# Nanobody mutations against a Desulfobacula bacteriohemerythrin

The target is bacteriohemerythrin from Desulfobacula.

Target sequence: MLEKIDWKQDYKIGIEEIDFQHQYFTLLINKLIDDLVEPKDDYYNCRLLEELSQYASFHFISEENRMIRCNYPFIEDHKDLHRNLISQLNDQINYFKMAKSTIEDIISFLTEWFLHHTVEKDHEFGEYFKETNKNVK

Starting nanobody (both chains are numbered sequentially): QVQLQESGGGLVQAGGSLRLSCAASGSDVSKNVMTWYRQAPGKQREWVATMFSIGIIDYASSVEGRFTLSRDNAKNTVYLQMNSLKPEDTAVYYCNLFENAKSYWGQGTQVTVSS

Modelled complex:
């Protein structure tokens, strides 16, 4: 059984808008987990996955816009990570519709991806932002 | 305590192939996020490929179609099969294990691709 993600202060990268969006990402994942407690409704589950996919796309554009403003040197690598997540999520939604994957596996993947991406890759950007920001009044 | 040991690096001609191995102890490769990174002299560390615990694999666009990430759970080892190697693939390749919001790193293995 999957446990809900408990948002921790340690996951913050130091950029208020992005930290809020990361926290809301955990709420969306937890909504999917709540839906596992009831008899499955494949249509509704697909709707929740689509909502999450669209939120992820919005969030990624927000991150990338901040990286552009900061001249983040590794923005293209970051864009690749974001593109891969969206592609994998779309594939998993299609596999779910074909009964070739489960909602549990999709949630497990998203949770791992989110934590790994936030703690490792977004943290790297957060450190770059701090260095750039120390030269701004 | 988690330990990672990379092996399989070496010198190879352009167009050649190598297979890198990362043997883990102290944690299961099948239950954690496994990543390969590489770092060329004077450059920042670059992401290469990631395998998630359920077996989903992502590749950097620069290596997709040429590199294949796999694992052998019985040996607690991940592999990076590198085909059609180019001089720009020359780097130290690092294995990473991510468990409980913490990264563990190997010492790296050198890959040199001659033109």
């Amino acid at each position: 059984m999957l446990e809900k993600i408990d948002w921790k202060q340690d996951y913050k990268i130091g950029i208020e808008e992005i930290d809020f969006q990361h926290q809301y990402f955990t709420l969306l994942i937890n909504k999917l987990i709540d839906d596992l407690v009831e008899p499955k409704d494949d249509y509704y589950n697909c709707r929740l996955l689509e909502e999450l996919s669209q939120y992820a796309s919005f969030h990624f554009i927000s991150e990338e816009n901040r990286m552009i403003r900061c001249n983040y040197p590794f923005i293209e690598d970051h864009k690749d990570l974001h593109r891969n997540l969206i592609s994998q999520l779309n594939d998993q939604i299609n596999y779910f519709k074909m009964a070739k994957s489960t909602i549990e596996d999709i949630i497990s993947f998203l949770t791992e991806w989110f934590l790994h991406h936030t703690v490792e890759k977004d943290h790297e950007f957060g450190e770059y932002f701090k260095e750039t920001n120390k030269n701004v009044k | 305590q988690v330990q990672l040991q990379e092996s399989g690096g070496g010198l190879v001609q352009a167009g050649g192939s190598l297979r890198l191995s990362c043997a883990a102890s102290g944690s299961d490769v099948s239950k954690n996020v496994m990543t390969w990174y590489r770092q060329a002299p004077g450059k920042q560390r670059e992401w290469v490929a990631t395998m998630f615990s359920i077996g989903i694999i992502d590749y950097a666009s620069s290596v997709e179609g040429r590199f294949t990430l796999s694992r052998d759970n019985a040996k607690n080892t991940v592999y990076l099969q590198m085909n059609s190697l180019k001089p720009e693939d020359t780097a130290v390749y690092y294995c990473n294990l991510f468990e409980n919001a913490k990264s563990y790193w190997g010492q790296g293995t050198q890959v040199t691709v001659s033109s």

All structures and binding changes described here are computed predictions, with no measurement to confirm them.

## The nanobody's CDR3 and CDR1

What does F98K in CDR3 do in the first round? It is predicted to weaken binding, so the starting design remains the incumbent. Phe98 lies against the target's Leu115, His116, Val119 and Glu120, whereas lysine only grazes Glu120. New hydrogen bonds form elsewhere, but they apparently cannot replace a ring covering this partly hydrophobic patch.

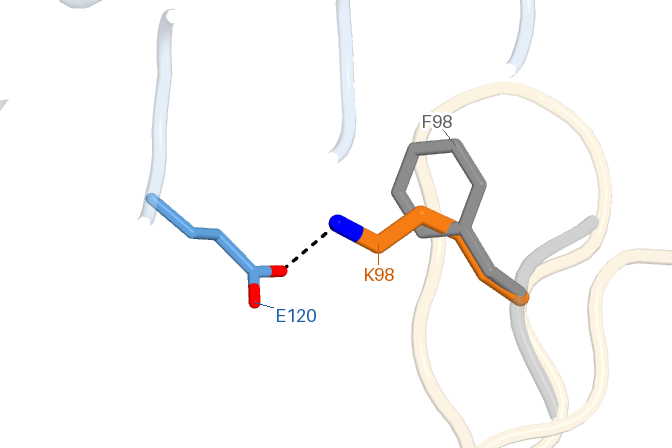
F98K near target Glu120, with the old binder laid onto the new pose; the old side chain is gray, the new one orange and target residues blue. The close-ups each come from a single predicted structure, whose polar contacts are dashed; the text counts only contacts that most of the models share.

How does V33F in CDR1 fare? It underperforms badly in silico. Like valine, phenylalanine touches the target's Glu112 and His116, but the binder's Ile57 and Ser61 lose their hydrogen bonds. The larger side chain may disturb how the whole nanobody sits.

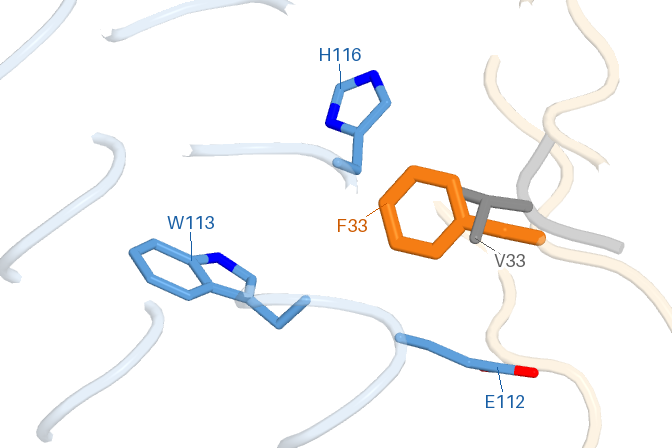
V33F with target Glu112, Trp113 and His116.

## Across the three binding loops

What happens when D58Y in CDR2 joins F98N and S103Y in CDR3? The combination is expected to hurt considerably. Tyr58 and Tyr103 give up hydrogen bonds to the target's Gln88 and Glu120, bonding instead to the backbone of Asn84 and His116. Asn98 keeps little of the old ring's packing, a plausible cost, though no mutation is isolated here.

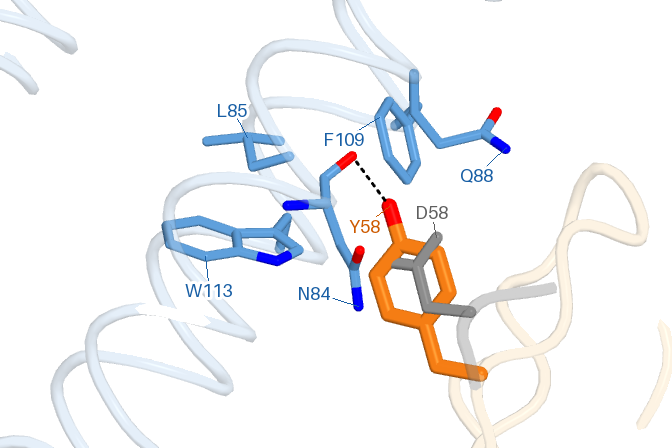
D58Y with target Asn84, Leu85, Gln88, Phe109 and Trp113.

What about I56Y in CDR2 with F98S and S103Y? This variant is less likely to bind, by the model. The pose shifts: Tyr56 keeps the target's Gln88 and Phe109 but loses Gln92, Ser98 has no stable partner, and Tyr103 merely brushes Val119. Removing the ring at 98 may again contribute.

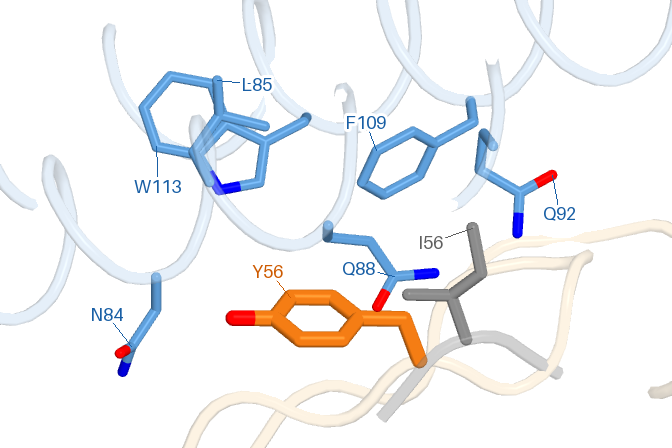
I56Y with target Asn84, Leu85, Gln88, Gln92, Phe109 and Trp113.

Where does V33I leave the design? It is predicted to be deleterious. Isoleucine retains valine's contacts with the target's Glu112 and His116, so these do not explain the decline. Together with V33F, it suggests limited room at position 33.

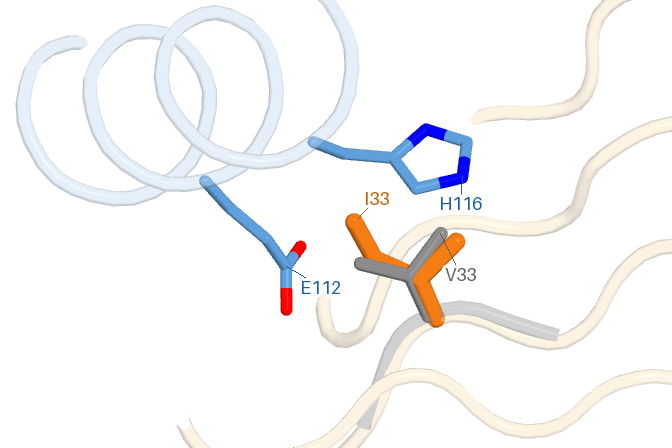
V33I with target Glu112 and His116.

How does I54V in CDR2 compare? It outperforms the incumbent in silico and is carried forward. Isoleucine touches the target's Asp105 and Phe109, while valine, one carbon smaller, touches only Asp105. A shorter side chain may fit more comfortably, but the contacts give no clear reason for the gain.

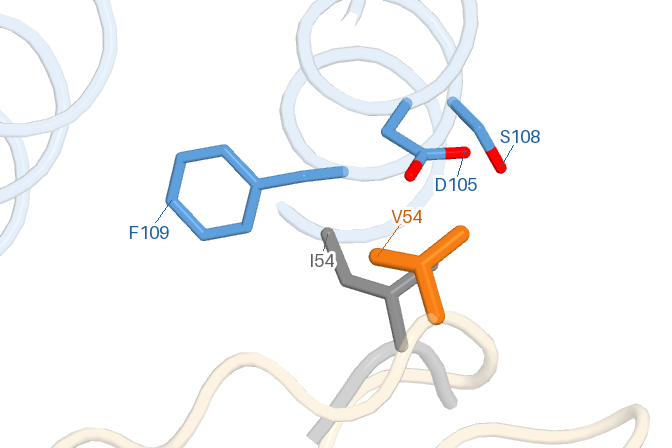
I54V with target Asp105, Ser108 and Phe109.

What is the effect of I56N? It is expected to hurt. Isoleucine rests against the target's Gln88, Gln92 and Phe109; asparagine hydrogen-bonds to Gln88 and keeps Phe109 but loses Gln92. The binder's Val54 also leaves Asp105. Branched, nonpolar packing seems worth more here than an added hydrogen bond.

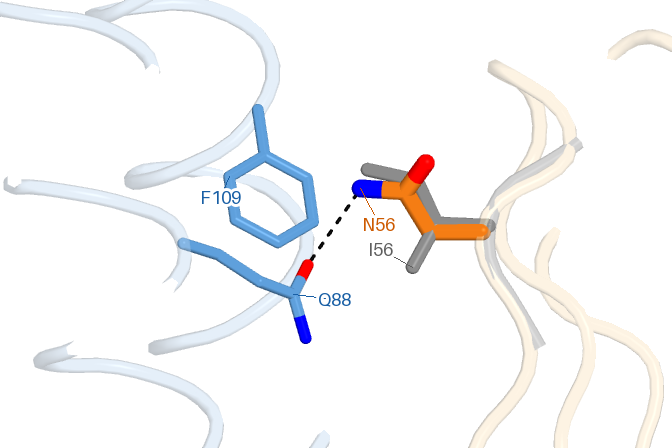
I56N with target Gln88 and Phe109, the old binder laid onto the new pose.

What does N96E in CDR3 bring? It is predicted to strengthen binding and joins Val54 in the incumbent. Asparagine scarcely reaches the target's His116, whereas the longer glutamate packs against it and forms a hydrogen bond. The binder's Tyr37 also gains a bond to Glu120. These gains apparently outweigh placing Glu96 near the similarly charged Glu120.

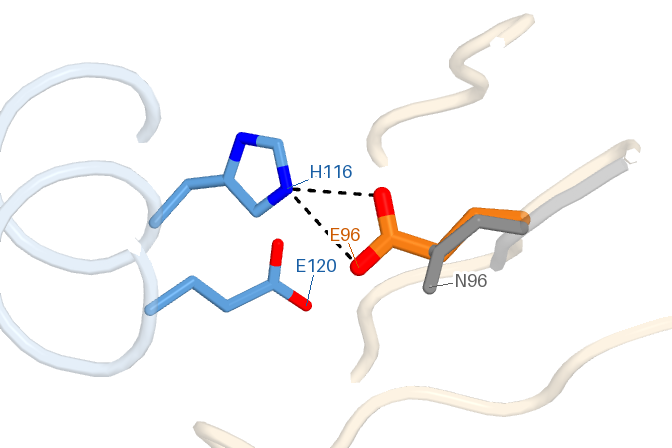
N96E with target His116 and Glu120.

How do D58S, E96N and F98W perform together? They underperform in silico. Ser58 bonds to the target's Asn84 rather than Gln88, and Trp98 keeps the ring's packing while adding a hydrogen bond to Glu120. Asn96, however, lets go of His116. Since this reverses the previous round's gain, it is the likeliest cause.

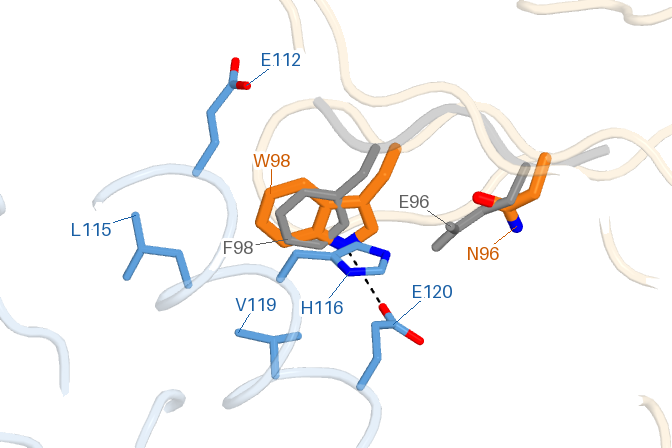
F98W and E96N with target Glu112, Leu115, His116, Val119 and Glu120.

What follows from S53Y in CDR2? The variant is far less likely to bind, by the model, and no reliable pose emerges. Ser53 hydrogen-bonds to the target's Glu112 through both backbone and side chain. Tyrosine probably cannot fit into such a close arrangement.

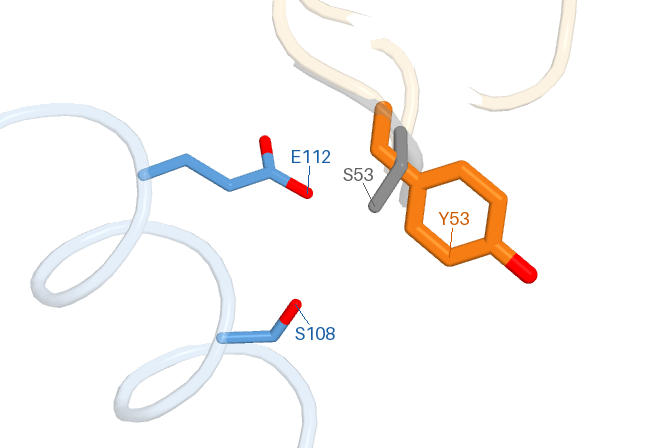
S53Y with target Ser108 and Glu112.

What if T35Y in CDR1 accompanies D58S and F98W? The trio is predicted to be beneficial, and all three enter the incumbent. Thr35 simply touches the target's His116, while Tyr35 also hydrogen-bonds to it. Ser58 preserves the bond to Gln88, and Trp98 covers Leu115 and His116 but not Val119. D58S and F98W also appear in the weaker E96N variant, so engaging His116 from both Tyr35 and Glu96 may matter, although no mutation can take sole credit.

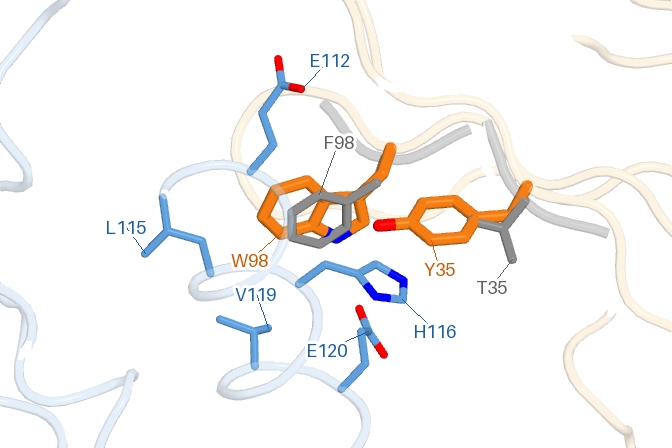
F98W and T35Y with target Glu112, Leu115, His116, Val119 and Glu120.

## Binder positions around target His116

How does Y35R turn out? It is predicted to weaken binding sharply. Arginine both packs against the target's His116 and hydrogen-bonds to it, just as tyrosine does, though the binder's Tyr37 loses contact with Lys121. That hardly explains so large a drop; a flexible, positive side chain may be poorly suited to this spot.

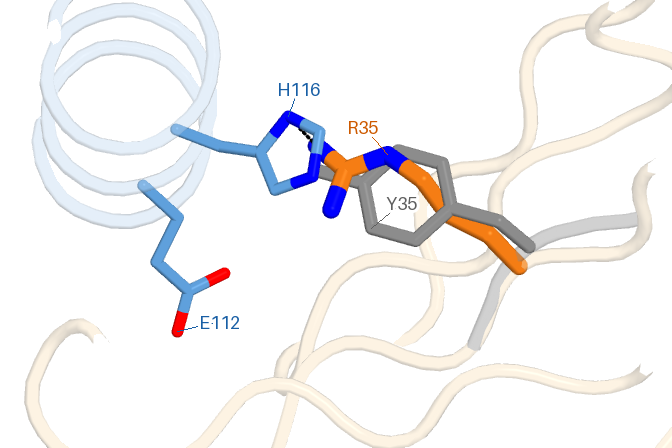
Y35R with target Glu112 and His116.

And E96Y? It is expected to hurt severely, and the model cannot place the nanobody with confidence. The mutation removes the negative charge near the target's Glu120, but also the carboxylate that bonds to His116. A bulky ring may crowd a site already shared with the binder's Tyr35 and Trp98.

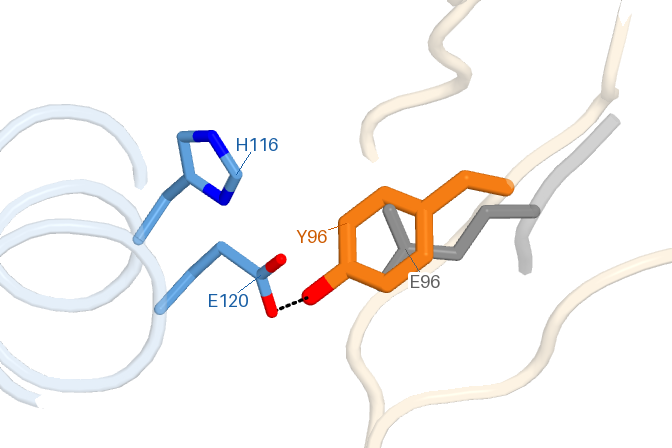
E96Y with target His116 and Glu120.

## CDR2 and its neighboring loops

What comes of combining S53N, I56N and S103Y? The variant underperforms by a wide margin in silico, with no dependable pose. The original residues supply hydrogen bonds to the target's Glu112 and Glu120 and packing around Phe109. I56N is already unfavorable alone, but the other mutations' shares cannot be separated.

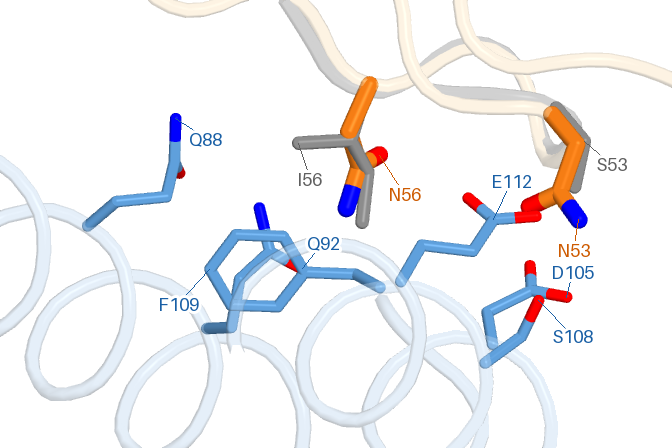
I56N and S53N, laid onto the earlier design's pose, with target Gln88, Gln92, Asp105, Ser108, Phe109 and Glu112.

How does the design respond to Y35R, F52V and S103T? They are predicted to be strongly deleterious, leaving the pose uncertain. The binder's Phe52 in CDR2 nestles against the target's Phe109, Glu112 and Trp113, which valine would probably cover less well, and Ser103 bonds to Glu120. Y35R alone could account for a large decline, so this round says little about the other two.

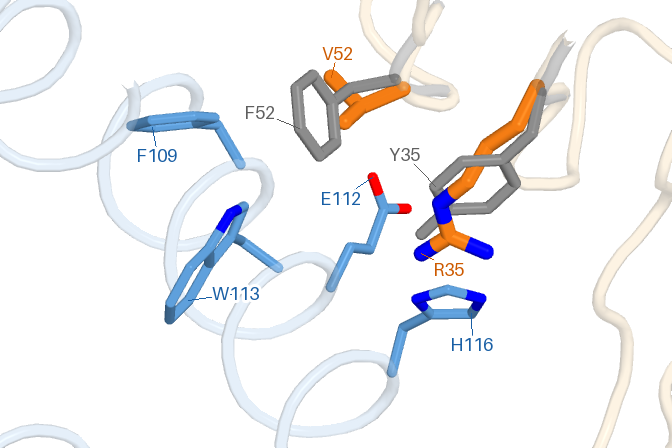
F52V and Y35R, laid onto the earlier design's pose, with target Phe109, Glu112, Trp113 and His116.

What is the result of F52R, S53R and W98L? By the model, binding becomes much less likely, and no convincing complex forms. Arginines might seem to complement the target's Glu112, but they replace a ring on an aromatic patch and a small, closely bonded serine. Leucine also removes the ring beside Leu115 and His116. Any of these changes could contribute.

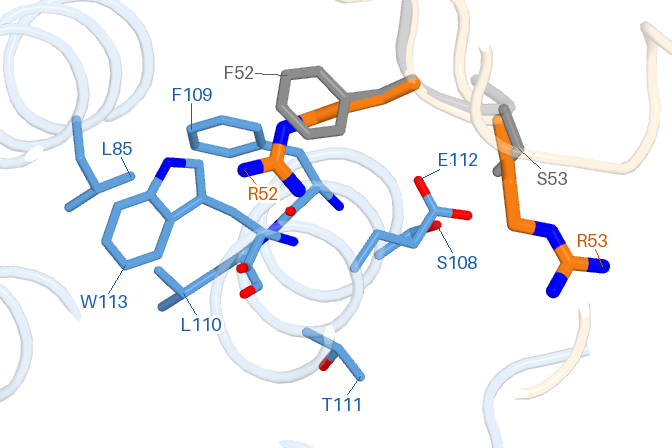
F52R and S53R, laid onto the earlier design's pose, with target Leu85, Ser108, Phe109, Leu110, Thr111, Glu112 and Trp113.

## What this target wants from a binder

The best design carries T35Y, I54V, D58S, N96E and F98W. It far outperforms the starting nanobody in silico, and its interface is predicted with confidence.

Best design: QVQLQESGGGLVQAGGSLRLSCAASGSDVSKNVMYWYRQAPGKQREWVATMFSVGIISYASSVEGRFTLSRDNAKNTVYLQMNSLKPEDTAVYYCELWENAKSYWGQGTQVTVSS

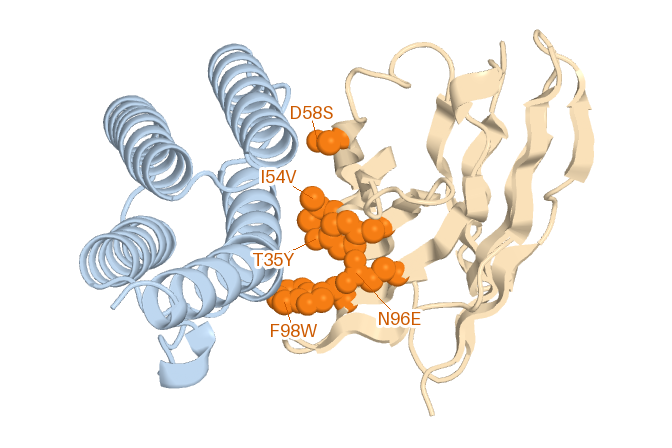
The whole final complex, with the target pale blue, the binder pale orange and side chains that differ from the start as orange spheres.

The predictions favor surrounding the target's His116 with hydrogen bonds from the binder's Glu96 and Tyr35, plus an aromatic ring at 98 that also covers Leu115. Glu96 has the clearest support, because its gain comes from a single mutation.

In CDR2, they favor keeping Ser53 bonded to the target's Glu112, Ile56 against Gln88, Gln92 and Phe109, and a compact valine at 54. Phe52 on Phe109 and Trp113, Ser58 bonded to Gln88, and CDR3's Ser103 bonded to Glu120 complete this arrangement, though these positions are tested only in combinations.

The predictions disfavor enlarging the binder's Val33 or Ser53, putting asparagine at 56 or tyrosine at 96, and placing positive side chains at 35 or 98. Nearby acidic target residues do not guarantee that a positive charge helps, and a new hydrogen bond may not repay lost packing.